# Designing a nanobody against an antibiotic biosynthesis monooxygenase

This site on an antibiotic biosynthesis monooxygenase from the Terrabacteria group poses a mixed chemical problem. An alanine-rich helical surface with acidic and amide side chains lies beside nonpolar strand residues and an arginine, so a binder must cover hydrophobic surface while satisfying nearby polar groups. All structures and binding effects here are computed, and however believable, none is a measurement.

Target sequence: MSEITVVATIHPKPGHADALIREMQANAANVHNEPGCLHYTYHRGIDDPDAIVVIERWASEAALQDHAAAPHMAAFSARAQEHRDAPADVVRYEMVPIDGDPAKSHF

Starting nanobody: DVQLVESGGGLVQAGGSLGLSCAASGTIFDFNVMGWYRQAPGKQREMVATSTSYGTAFYADSAKGRFTISRDNAKNTVYLQMNSLKPEDTAVYYCNYRDARQTWGGDEYWGQGTQVTVSS

Numbering runs sequentially along each chain, without an antibody scheme. Residues belong to the nanobody unless marked as the target's. At the start, CDR1 and CDR2 lie along the target's helical stretch from E61 to P71, while W104 in CDR3 nestles among target I10, M24, F76, R84 and A88. Each step is built on and compared with the working design, the best so far.

Step 1. T52V+S53Q ranks far worse and is dropped. In CDR2, T52 rests against target Q65, while S53 hydrogen-bonds to it through both backbone and side chain. The variant has no reliable pose, so its contacts are unknown, but losing two small hydroxyl side chains may spoil a close polar fit.

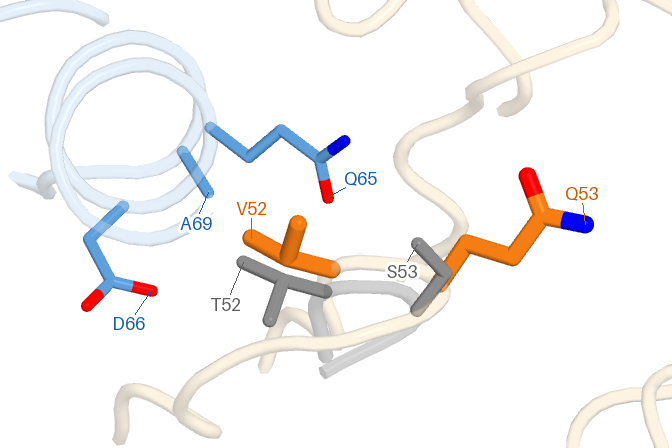
T52V+S53Q near target Q65, D66 and A69, with old side chains gray, new ones orange and target residues blue. Each close-up shows one of several predicted models, with close polar atoms joined by dashes; only those that persist from model to model count as bonds in the text.

Step 2. With T52D+A100D, predicted affinity is much lower, and the starting design stays. T52 and the CDR3 residue A100 both lie against target Q65. No dependable complex emerges, plausibly because two new carboxylates are unwelcome on a helix already carrying target E61 and D66.

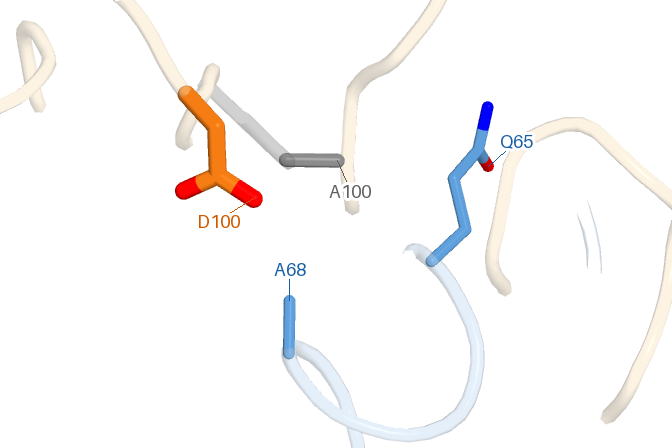
A100D overlaid on the earlier pose, beside target Q65 and A68.

Step 3. V33E+Y54F also ranks far worse and is set aside. V33 in CDR1 covers target A69, and Y54 in CDR2 contacts target E61, A62 and Q65, hydrogen-bonding to the glutamate. The variant's placement is uncertain. A charge against alanine could be costly, as could the missing tyrosine hydroxyl.

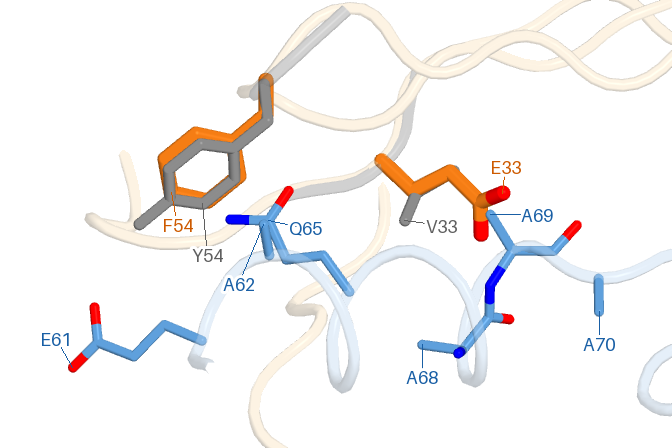
V33E+Y54F overlaid on the earlier pose, with target E61, Q65 and A69.

Step 4. Predicted affinity is far lower for T52Y+Y54Q+T56H+R101W, which is discarded. The original residues contact target Q65, E61, D66 and R92, respectively. Three large rings may crowd the interface, but without a trustworthy pose the cause remains open.

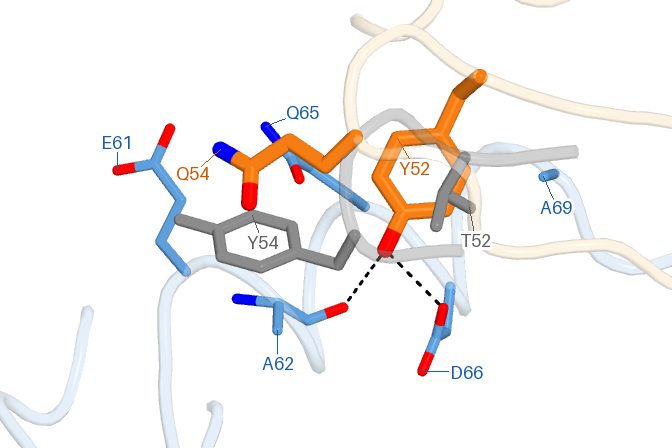
T52Y+Y54Q beside target E61, Q65 and D66.

Step 5. F58N+R101K ranks worse and is not kept. F58 in CDR2 spreads over target D66, A69, A70 and P71, whereas asparagine only grazes A69 and P71. Framework M47 also loses target P71. In CDR3, R101 sits against the like-charged target R92, which lysine hardly reaches. Q102 gains a hydrogen bond to the target A88 backbone, apparently too little to offset the lost packing.

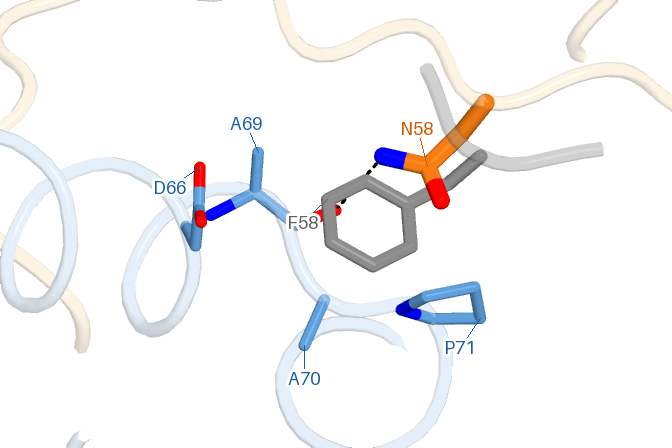
F58N beside target D66, A69, A70 and P71.

Step 6. F31Y+Y54Q leaves predicted affinity about the same, so the working design stands. In CDR1, Y31 keeps phenylalanine's contacts with target E61 and Q65. Q54 retains only target Q65, and S53 loses its backbone hydrogen bond. W104 meanwhile gains contact with target A8 and a hydrogen bond to target E56, which may compensate.

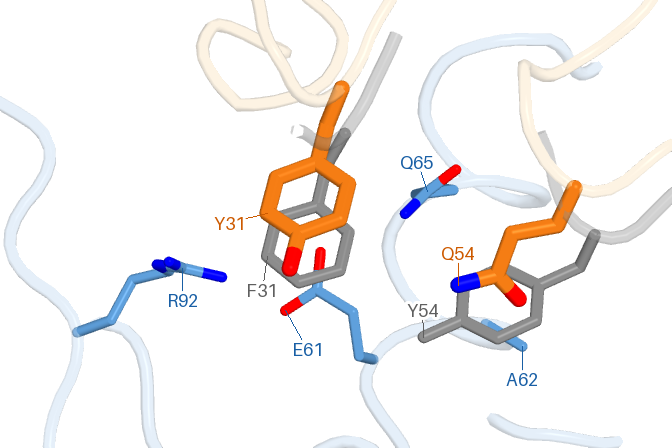
F31Y+Y54Q with target E61, A62 and Q65.

Step 7. T56S+R101Y ranks far better and becomes the working design. S56 in CDR2 keeps the hydrogen bond to target D66 while shedding threonine's packing. Y101 removes the like-charge pairing with target R92, hydrogen-bonds to target E61 and R92, and lies against both and L64. Q102 also bonds to the target A88 backbone. Tyrosine suits a spot with opposite charges because its hydroxyl can both donate and accept, though the gain belongs to both replacements together.

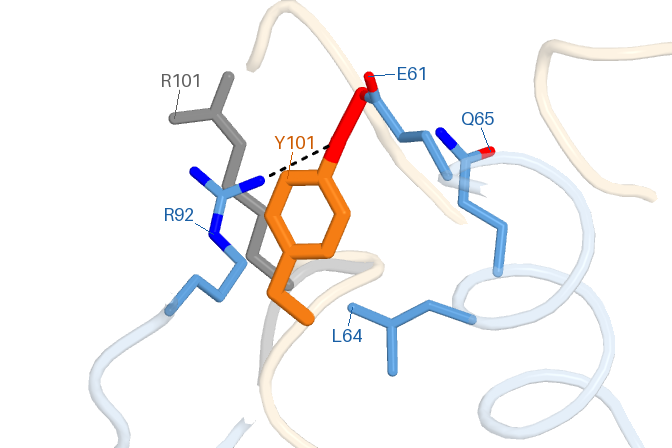
R101Y among target E61, L64, Q65 and R92.

Step 8. Predicted affinity is lower with V33I+S56T, and neither replacement is retained. I33 covers target A68 and A69 just as valine now does. T56 keeps the hydrogen bond to target D66 and packs there again. These contacts do not explain the decline, although space for extra bulk may be limited.

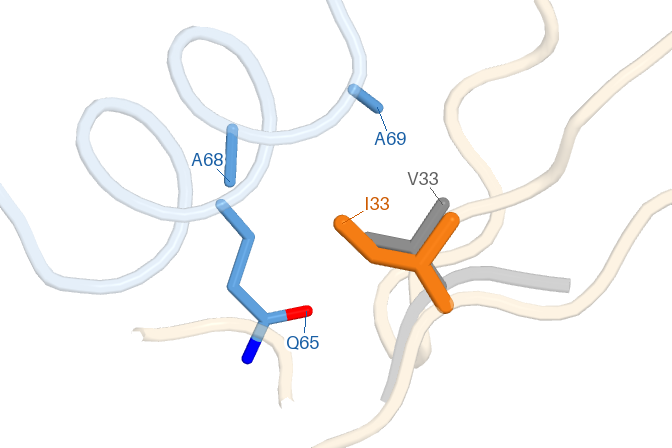
V33I beside target Q65, A68 and A69.

Step 9. Y54F+F58S ranks far worse, leaving the step 7 design in place. The pair removes the hydroxyl that bonds to target E61 and the ring that covers target A69 and P71. No convincing pose results. As in step 5, a small polar residue at 58 may leave that nonpolar patch poorly covered.

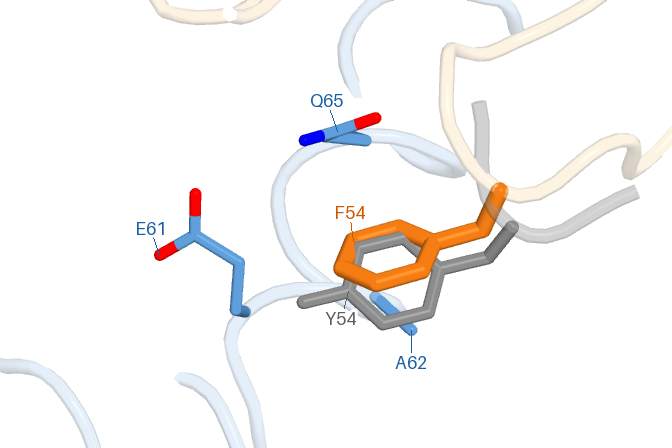
Y54F beside target E61, A62 and Q65.

Step 10. N32T+Y54W+Y59D+Y101A gives much lower predicted affinity and is dropped. N32 in CDR1 and Y59 in CDR2 lose faint contacts with target Q65 and P71, respectively. W54 stays on target Q65 but bonds to D66 instead of E61, and A101 keeps none of tyrosine's contacts. T103 gains target H67, but T52 and S53 both let go of target Q65. Two polar networks thus break down together, which probably accounts for the fall.

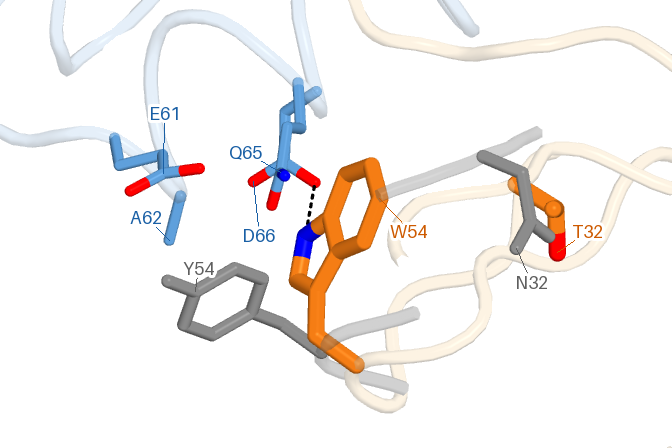
N32T+Y54W near target E61, Q65 and D66.

Step 11. R98K+A100F+Y101R+T103S, all in CDR3, ranks better and is carried forward. K98 loses arginine's hydrogen bond to the target A68 backbone, F100 contacts target A68 where alanine met Q65, and S103 leaves target A68 to brush P87, A88 and V90. R101 keeps only packing against target R92. Q102 swaps its bond to target A88 for a backbone pairing with target V90, F31 gains target L64, and W104 trades target I10 and M24 for H67. The loop seems to settle differently, in an arrangement that can do without Y101.

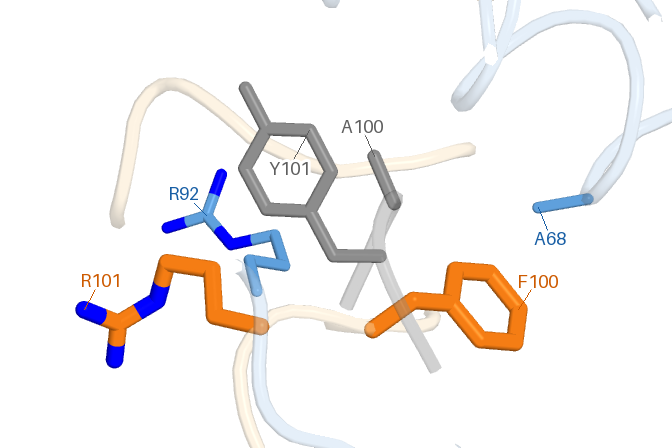
A100F+Y101R near target A68 and R92, with the old binder overlaid on the new pose.

Step 12. For Y54W+R101N, predicted affinity is far lower, and the step 11 design remains. W54 covers the same target residues as tyrosine but trades the hydrogen bond to target E61 for a backbone bond to Q65, which T52 now bonds to as well. N101 scarcely reaches target R92. Q102 loses its pairing with target V90, F31 loses target L64, and W104 loses target M73, suggesting a loosening that extends beyond the replaced residues.

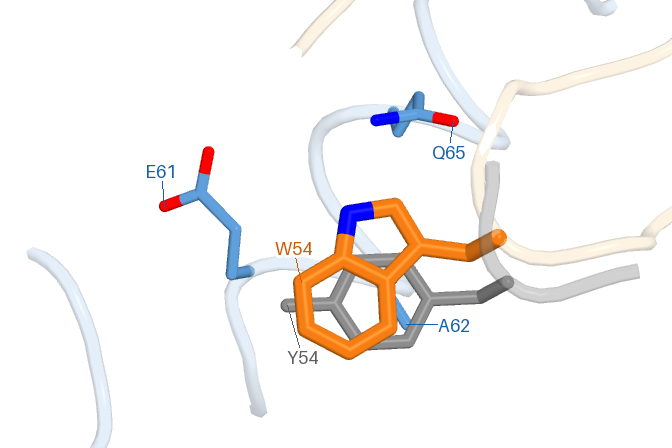
Y54W beside target E61, A62 and Q65.

Step 13. V33G+F58Y ranks far worse and is discarded. Glycine removes the side chain covering target A68 and A69, while tyrosine adds a hydroxyl to the ring on target D66, A69 and P71. The complex cannot be placed reliably, and either a cavity or a poorly accommodated hydroxyl could be responsible.

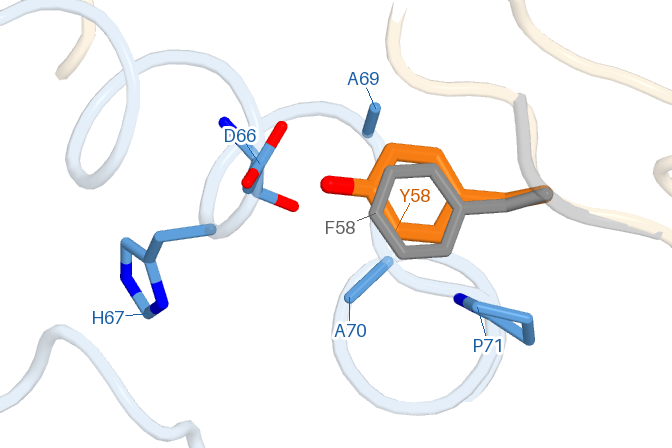
F58Y overlaid on the earlier pose, with target D66, A69 and P71.

Step 14. Predicted affinity is higher with Q102G+D107V, which becomes the working design. In CDR3, G102 gives up the backbone pairing with target V90, and position 107 has no lasting target contact before or after. K98 now hydrogen-bonds to the target A68 backbone, F31 gains target A68, and V33 shifts from target A68 to Q65. F100 leaves target A68, and Y54 loses its bond to target E61. The benefit appears indirect, perhaps from a more flexible loop or one less negative charge.

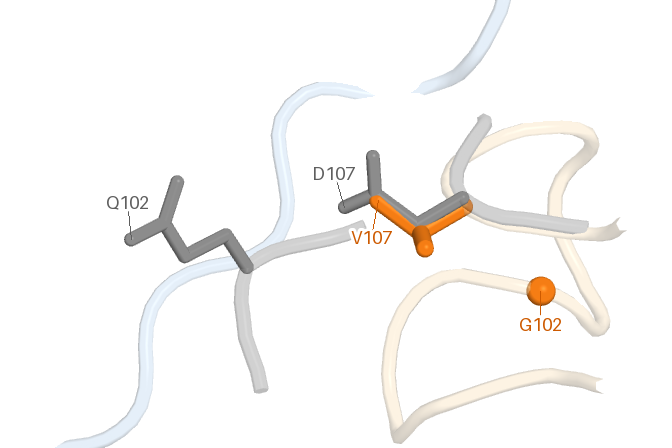
Q102G+D107V with the old binder overlaid on the new pose and no target residue near enough to draw.

Step 15. Y54G+F58D ranks far worse and is not adopted. It strips away both CDR2 rings, one on target E61, A62 and Q65, the other on target D66, A69 and P71. No credible pose is found. Lost packing and a new carboxylate near target D66 are both plausible causes.

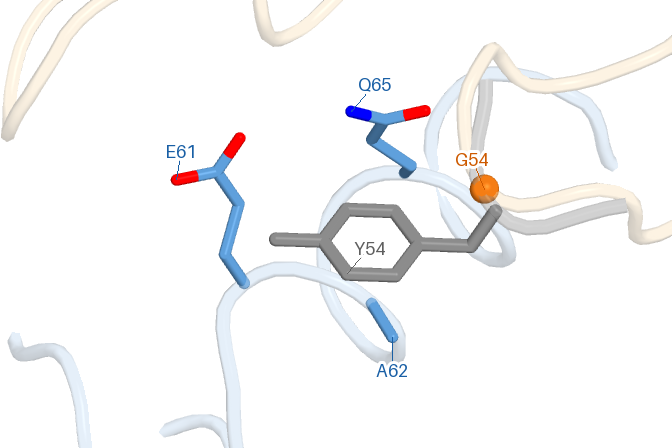
Y54G overlaid on the earlier pose, with target E61, A62 and Q65.

Step 16. F31L+S56I has lower predicted affinity and is set aside. F31 spans target E61, L64, Q65 and A68, while leucine reaches only E61 and Q65. I56 cannot form serine's hydrogen bond and only skims target D66. V33 also loses target Q65, and Y54 loses target E61. Reduced coverage and the missing bond probably both contribute.

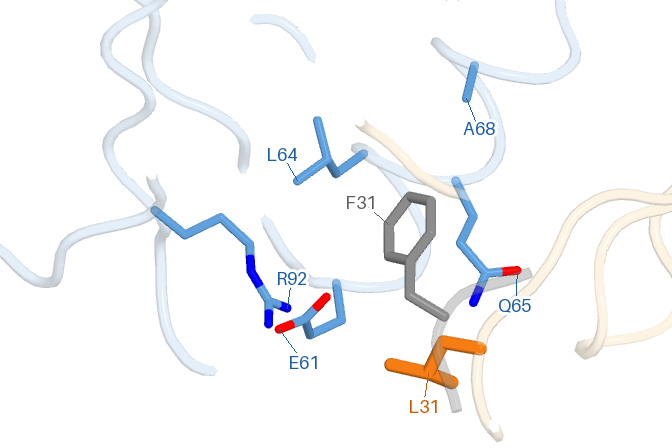
F31L with target E61, L64, Q65 and A68.

The best design overall comes from step 14. It carries T56S+R98K+A100F+Q102G+T103S+D107V, ranks far better than the start and has a confidently predicted interface.

Final nanobody: DVQLVESGGGLVQAGGSLGLSCAASGTIFDFNVMGWYRQAPGKQREMVATSTSYGSAFYADSAKGRFTISRDNAKNTVYLQMNSLKPEDTAVYYCNYKDFRGSWGGVEYWGQGTQVTVSS

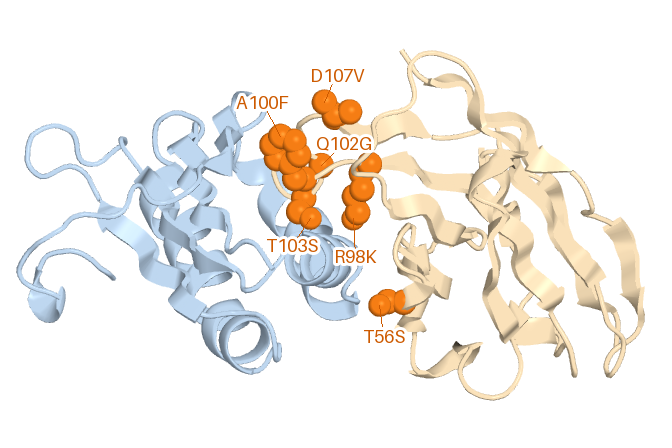
The final complex, with the target pale blue, the nanobody pale orange and side chains that differ from the start as orange spheres.

The predictions favor a binder that covers the target's helical face and fills the neighboring hydrophobic pocket. Since replacements always come in groups, single-position preferences are inferences. On the helix, the favored pattern is aromatic F31 across target E61, L64, Q65 and A68, compact V33 on target A69, and F58 with M47 around target P71. Y54 adds packing, though its hydrogen bond is dispensable. Small hydroxyl residues supply the polar fit: T50 bonds to the target A69 backbone, S53 to target Q65 with T52 alongside, and S56 to target D66.

In CDR3, W104, which is never varied, sits among target A8, I10, M24, V54, F76, A88 and V90. F100 and R101 end up on target V90, with F100 also covering R92. K98 bonds to the target A68 backbone, and the S103 backbone to target S77. Position 101 accommodates tyrosine or arginine, depending on the surrounding loop. The predictions argue against acidic residues facing the helix, extra bulk at 52, 53 or 56, and giving up phenylalanine at 58.